Side-chain replacements in a nanobody against a Kutzneria response regulator

The starting design was a 113-residue nanobody, modelled against a largely helical surface of a response regulator receiver from Kutzneria sp. No binding was measured, and every structure and outcome here comes from prediction. Residues are numbered sequentially along each chain, not by an antibody scheme.

Target, possibly one domain of the protein: MFSYGTHGFQEIDAQFLLLYTLVAQSALQSVGRARMAEEQIEQLRAAMESRAVIEQAKGILMAVRGLTDDQAFQELVAQSQRDNVKLRTVARRFVAMATGRVPGAKAGEGQ

Starting nanobody: QVQLQESGGGLVQAGGSLRLSCAASGNTLSTDGMGWYRQAPGKEREFVAAILGPVFTNYADSVKGRFTISRDNAKNTVYLQMNSLKPEDTAVYYCASYLTVYWGQGTQVTVSS

In CDR1, T31 hydrogen-bonded to the target's R65, while D32 formed a salt bridge with that arginine and lay near the target's E75. In CDR2, A50, L52 and F56 covered a hydrophobic patch made of the target's V64, F94, M97 and A98, and N58 hydrogen-bonded to the backbone of that alanine. In CDR3, Y98 rested against the target's Q79, V90, R93 and F94, with L99 and V101 also reaching R93. Framework residues Y37, F47 and W103 met the target's loop from G100 to P103. This design was the initial running best.

The G33A/V101G variant underperformed the start in silico. The binder's G33 had only grazed the target's M97, whereas V101 had lain against the target's R93 and P103 and made a backbone hydrogen bond with its K106. The variant could not be placed reliably on the target. Glycine removes a nonpolar side chain and loosens the backbone, which may have mattered at 101, but the replacements were not tested separately.

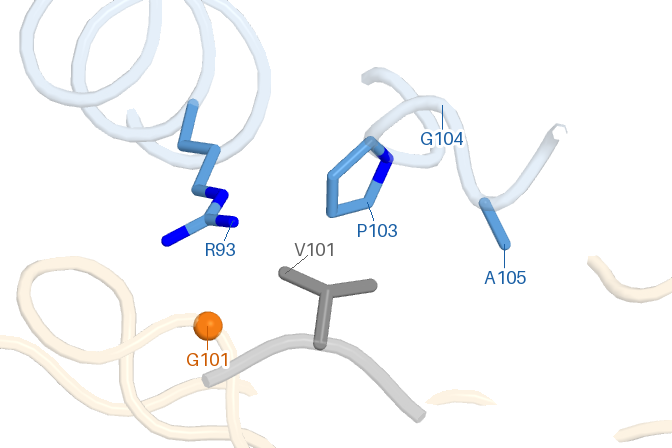
V101G near the target's R93 and P103, with the old side chain in gray, the new one in orange and target residues in blue. Here and below, any dashes link polar atoms that lie close in one sampled model; the text goes by what most predictions agree on, which may be fewer bonds.

N58D/Y98F was predicted to weaken binding, and its position on the target was uncertain. The binder's N58 had bonded to the backbone of the target's A98. Aspartate lacks the amide's hydrogen-bond donor, so it may have been unable to keep that link. At binder position 98, phenylalanine retained the ring and removed only the hydroxyl.

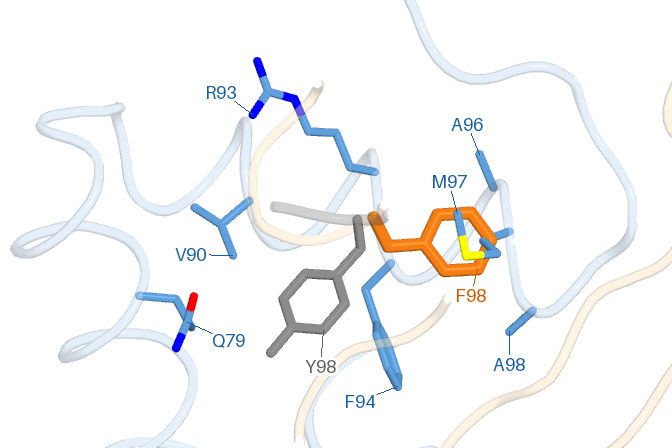
Y98F laid onto the earlier design's pose, among the target's Q79, V90, R93, F94 and M97.

With T31I/D32V, the prediction was essentially unchanged, and the start remained the running best. The binder's I31 had no steady contact where threonine had bonded to the target's R65. V32 leaned against that arginine, giving up the salt bridge but also removing a negative charge near the target's E75. Elsewhere the binder's Y98 gained a hydrogen bond to E75, while its A50 and F56 lost some hydrophobic contact. Gains and losses may have roughly cancelled.

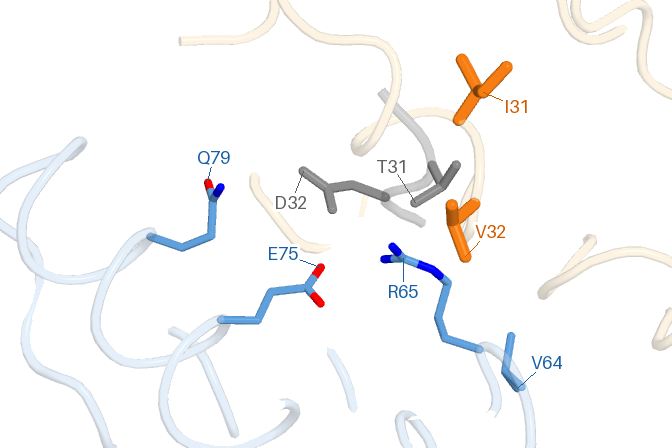
D32V and T31I beside the target's V64, R65, E75 and Q79.

D32L/F56Q came out ahead in the prediction and became the running best. In place of aspartate's salt bridge, the binder's L32 nestled among the target's L61, E75, L76, Q79 and F94. Q56 still touched the target's V64, as phenylalanine had, and added a hydrogen bond to its backbone. The binder's T31 also gained bonds to the target's E75 and Q79. A partly hydrophobic pocket bordered by glutamate plausibly suited leucine better than an acid, although either replacement could have contributed.

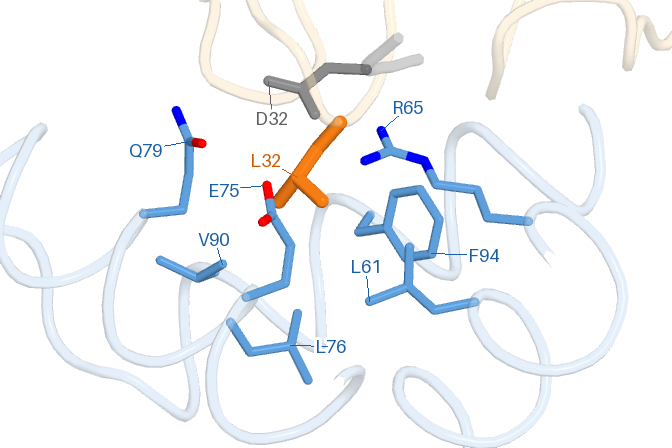
D32L among the target's L61, R65, E75, L76, Q79 and F94.

L52R/Q56M/L99I fell far behind that design in the prediction, with no dependable placement. The binder's L52 had covered the target's M97 and A98, so arginine brought a charge to a nonpolar patch. Methionine at 56 could not make glutamine's side-chain hydrogen bond, and isoleucine changed the branching at 99, beside the target's D83. Any of these might have been costly.

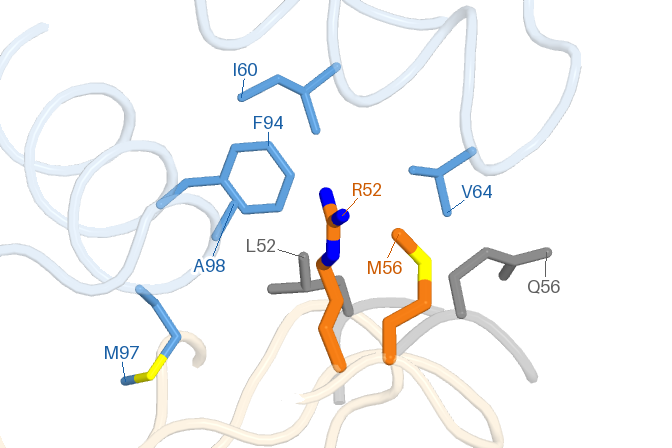
L52R and Q56M near the target's I60, V64, F94, M97 and A98.

L32K/N58L also underperformed badly in silico, and no convincing complex emerged. Lysine put a charge where leucine had met the target's L61, L76 and F94, close to the positive R65. Leucine at binder position 58 had no polar group to bond with the backbone of the target's A98. Both replacements seemed mismatched to their surroundings.

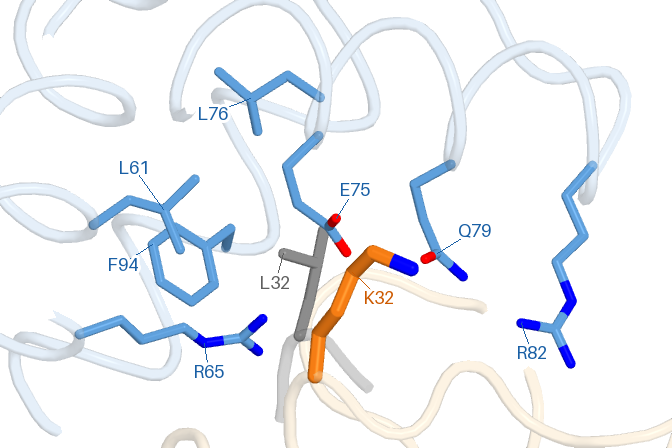
L32K laid onto the earlier design's pose, near the target's L61, R65, E75, L76 and F94.

G33A/G53S/Y98F was predicted to strengthen binding and took over as the running best, retaining D32L/F56Q. The binder's A33 reached the target's F94 with its new methyl group. S53 hydrogen-bonded to the backbone of the target's V64, where glycine had merely brushed R65. The binder's F98 lost tyrosine's hydrogen bond to the target's D83 but kept the ring against Q79, V90, R93, F94 and M97. CDR1 also shifted, as T31 lost its hydrogen bonds, L32 gained backbone bonds to the target's R65 and Q79, and S30 met the target's R82.

G33A and Y98F had both appeared in variants that fell behind. Their effects may have depended on the surrounding sequence, or their earlier partners may have caused those losses.

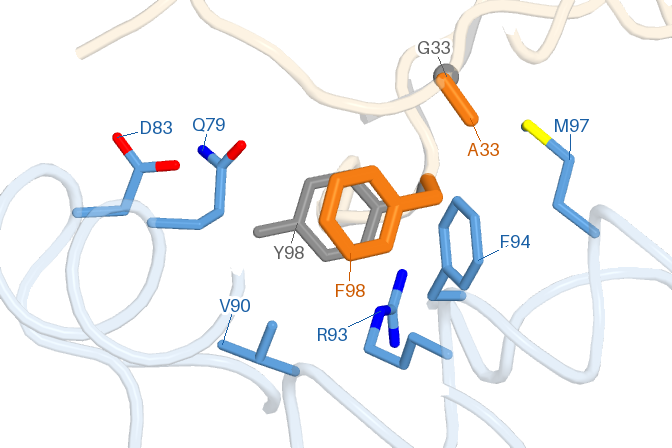
Y98F and G33A with the target's Q79, D83, V90, R93, F94 and M97.

For S30G/L52P/F98T, the prediction was of much weaker binding, without a well-defined arrangement. Glycine removed the binder's serine side chain beside the target's R82. Proline constrained the CDR2 backbone where L52 had touched the target's V64 and A98 and bonded to R65. Threonine was probably too small to cover the surface that the binder's F98 had spanned.

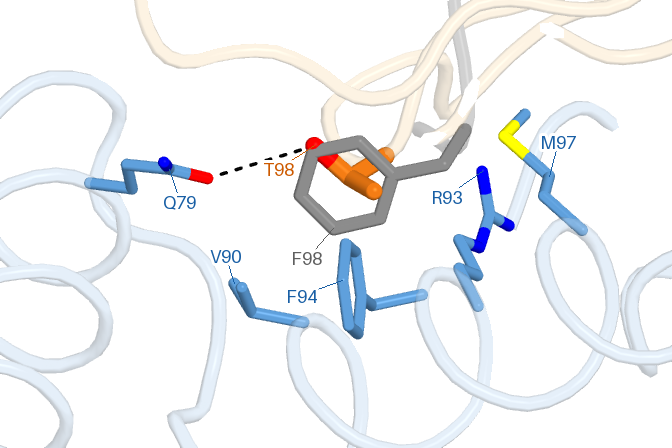
F98T facing the target's Q79, V90, R93, F94 and M97.

L32I/V101D came out behind the running best in the prediction. The binder's I32 kept leucine's contacts with the target's L61, R65, Q79 and F94, and D101 formed a salt bridge with the target's R93, which valine had by then only skimmed. The binder's Y37 lost a hydrogen bond to the backbone of the target's R101, and a backbone bond to R93 passed from the binder's F98 to L99. These contacts did not clearly explain the decline, but a new salt bridge was no guarantee of improvement.

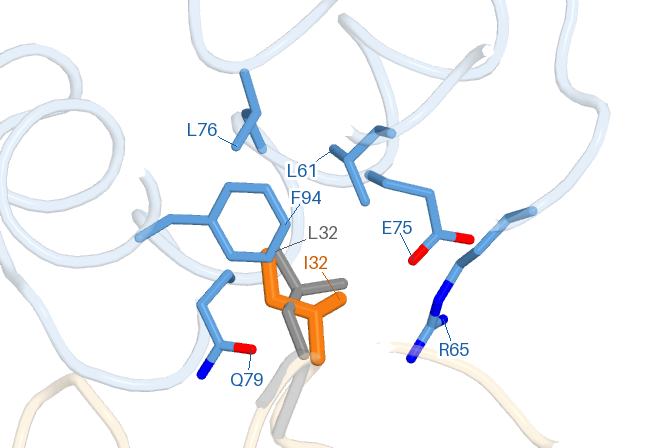
L32I among the target's L61, R65, E75, L76, Q79 and F94.

L32D/F98Y/V101R was predicted to weaken binding greatly, and the nanobody found no settled position. Aspartate returned a charge to the pocket by the target's L61 and F94, tyrosine restored the hydroxyl at binder position 98, and arginine brought a like charge toward the target's R93. The starting design had accommodated both D32 and Y98, so the new arginine or the changed context may have been responsible.

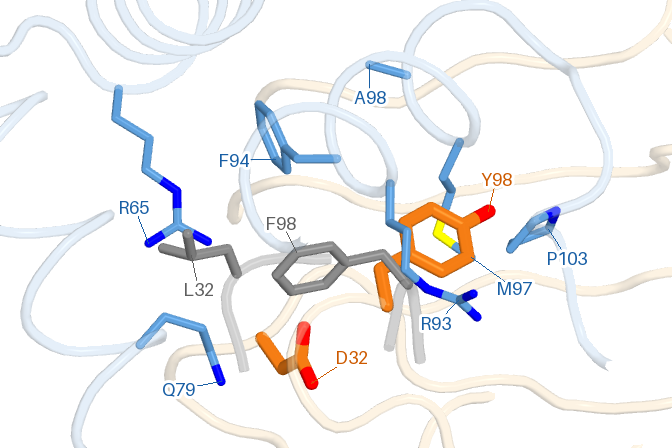
F98Y and L32D laid onto the earlier design's pose, near the target's R65, Q79, R93, F94 and M97.

F98R/Y102R underperformed by a wide margin in silico and could not be positioned with confidence. The binder's Y102 had made only glancing contact with the target's tail at A107, G108 and Q111. Its F98 had been central, and a charged group there probably suited neither the target's nonpolar V90, F94 and M97 nor its positive R93.

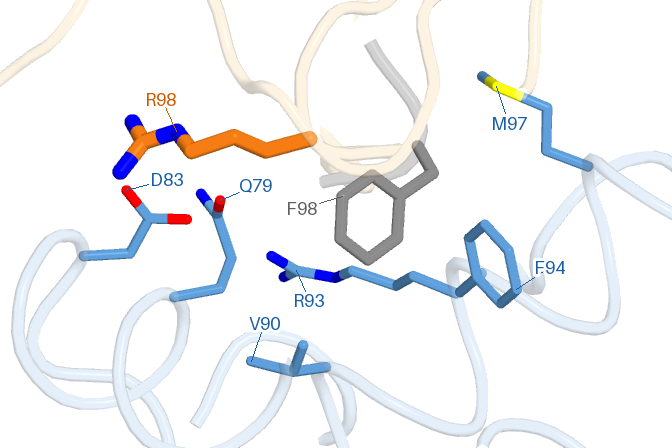
F98R beside the target's Q79, D83, V90, R93, F94 and M97.

T28I/V55S outperformed the running best in silico, and both replacements were carried forward. Neither binder position, 28 in CDR1 or 55 in CDR2, touched the target consistently before or after. An effect on loop shape was possible, but the contacts offered no explanation.

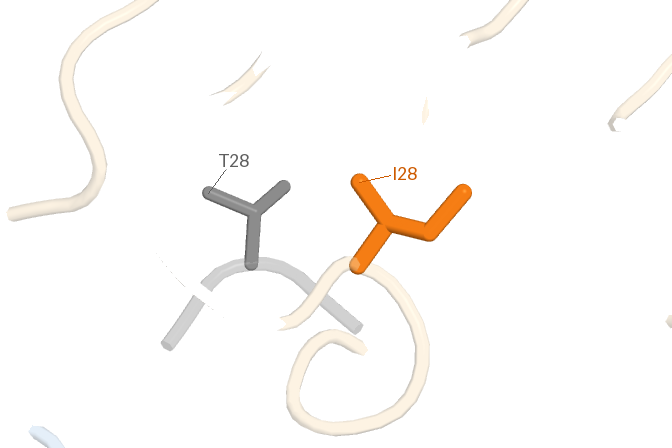
T28I, with no target residue close enough to be drawn.

L32I/Q56F/F98Y came out far behind this new running best in the prediction. The binder's I32 stayed in its pocket but lacked leucine's backbone bonds to the target's R65 and Q79. F56 still touched the target's V64. The binder's Y98 kept the ring contacts but lost the backbone bond to the target's R93, and L99 lost contact with the target's Q79 and R93. Even conservative replacements may thus have disturbed how the loops sat.

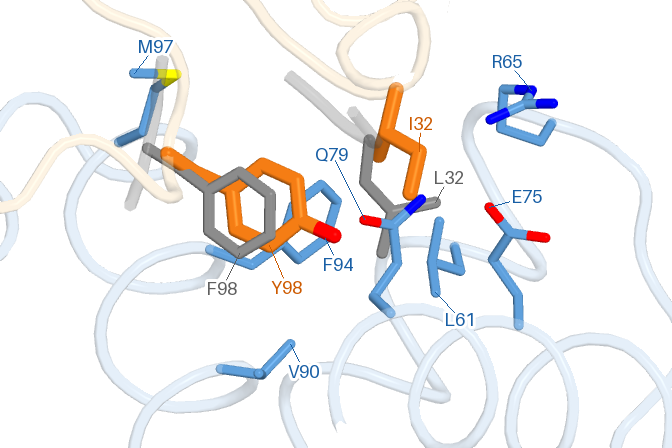
F98Y and L32I with the target's L61, R65, E75, Q79, V90, F94 and M97.

With T31N/G35S/L99I, predicted binding weakened sharply and the placement became unreliable. The binder's T31 had lightly touched the target's R65 and Q79, and G35 had just reached its M97. L99 had fitted against the target's Q79, D83, V90 and R93. Isoleucine branches closer to the backbone and may have fitted less well, or serine may have crowded position 35.

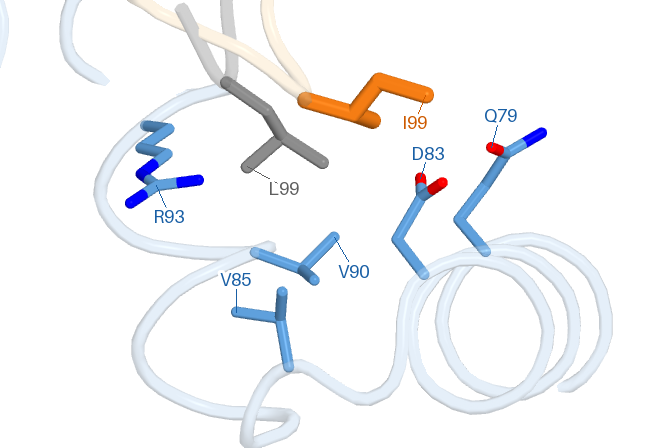
L99I near the target's Q79, D83, V85, V90 and R93.

G35P/S53T heavily underperformed in silico, leaving no clear bound arrangement. Proline at 35, near the target's M97, could have distorted the binder's strand. Threonine kept the hydroxyl with which the binder's S53 had bonded to the backbone of the target's V64, but added a methyl group that may not have fitted.

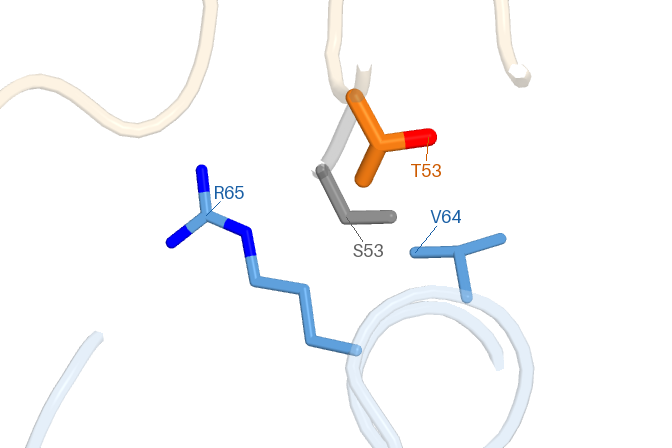
S53T beside the target's V64 and R65.

S30I/G35L/S53L likewise trailed far behind in the prediction, with its position unresolved. Bulky hydrophobic side chains replaced the binder's S30, beside the target's Q79 and R82, its G35, near M97, and its S53, whose hydroxyl had bonded to V64. Crowding and lost polar contact were both plausible causes.

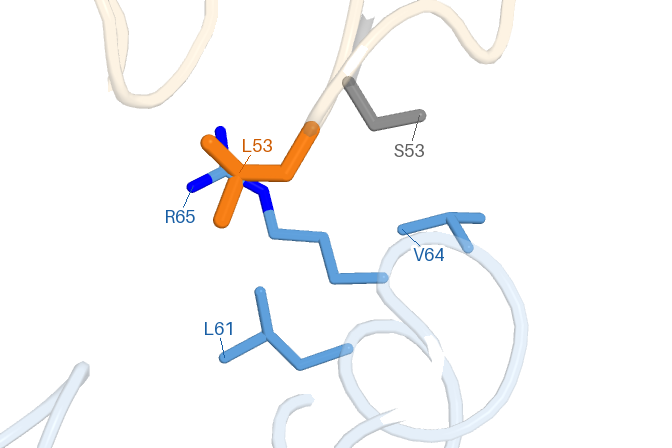
S53L laid onto the earlier design's pose, near the target's L61, V64 and R65.

G35Y/L99W/V101D was predicted to weaken binding severely and gave no trustworthy complex. Large rings replaced the binder's glycine near the target's M97 and its leucine against Q79, D83, V90 and R93, possibly overfilling both sites. Aspartate at binder position 101 had earlier paired with the target's R93, but no such pairing could be established here.

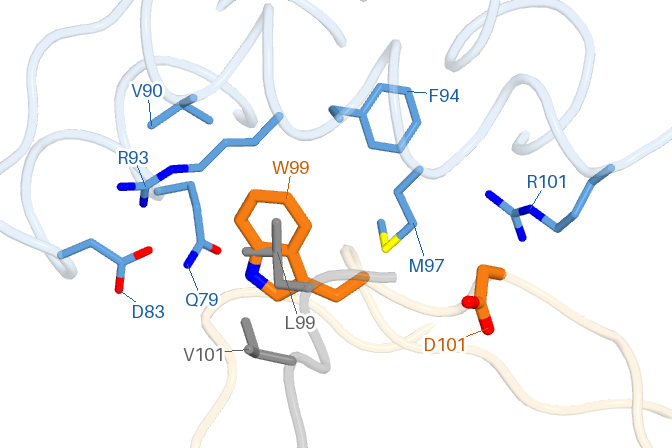
L99W and V101D near the target's Q79, D83, V90, R93, F94 and M97.

The best design overall was the T28I/V55S variant, which carried T28I/D32L/G33A/G53S/V55S/F56Q/Y98F relative to the start. It far outperformed the starting design in silico, although its interface was predicted with only moderate confidence.

Final nanobody: QVQLQESGGGLVQAGGSLRLSCAASGNILSTLAMGWYRQAPGKEREFVAAILSPSQTNYADSVKGRFTISRDNAKNTVYLQMNSLKPEDTAVYYCASFLTVYWGQGTQVTVSS

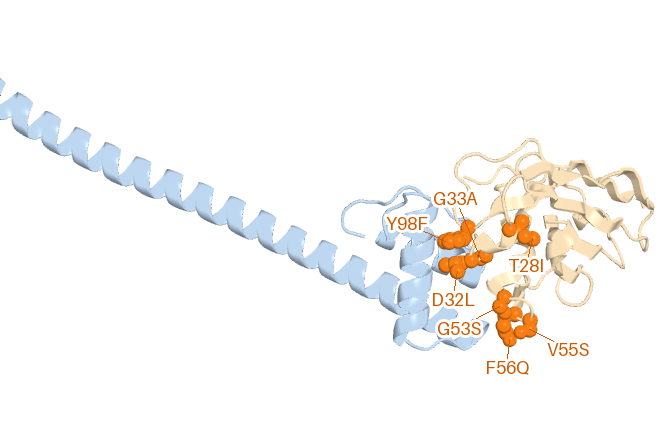
The final complex, with the target in pale blue, the binder in pale orange and side chains that differ from the start as orange spheres.

The predictions favored a binder that covered this target's nonpolar surface with well-fitted side chains. Leucine at 32 met the target's L61 and F94, alanine at 33 added to that contact, and phenylalanine at 98 spanned the target's V90, R93, F94 and M97. Leucine at 52 lay over the target's V64 and A98, leucine at 99 sat by its Q79, D83, V90 and R93, and the binder's framework Y37 and F47 held the target's loop. Around this core, the predictions favored neutral polar residues: serine at 30 beside the target's R82, serine at 53 and glutamine at 56 beside its V64, and asparagine at 58 bonding to its A98 backbone.

Because replacements always came in groups, the cautions are also inferences. The predictions argued against introducing charge at binder positions 32, 52 or 98, replacing G35, N58 or V101, enlarging S53, and exchanging leucine for isoleucine at 32 or 99. Overall, they favored close nonpolar fit and hydrogen bonds to the target's backbone over salt bridges to its arginines.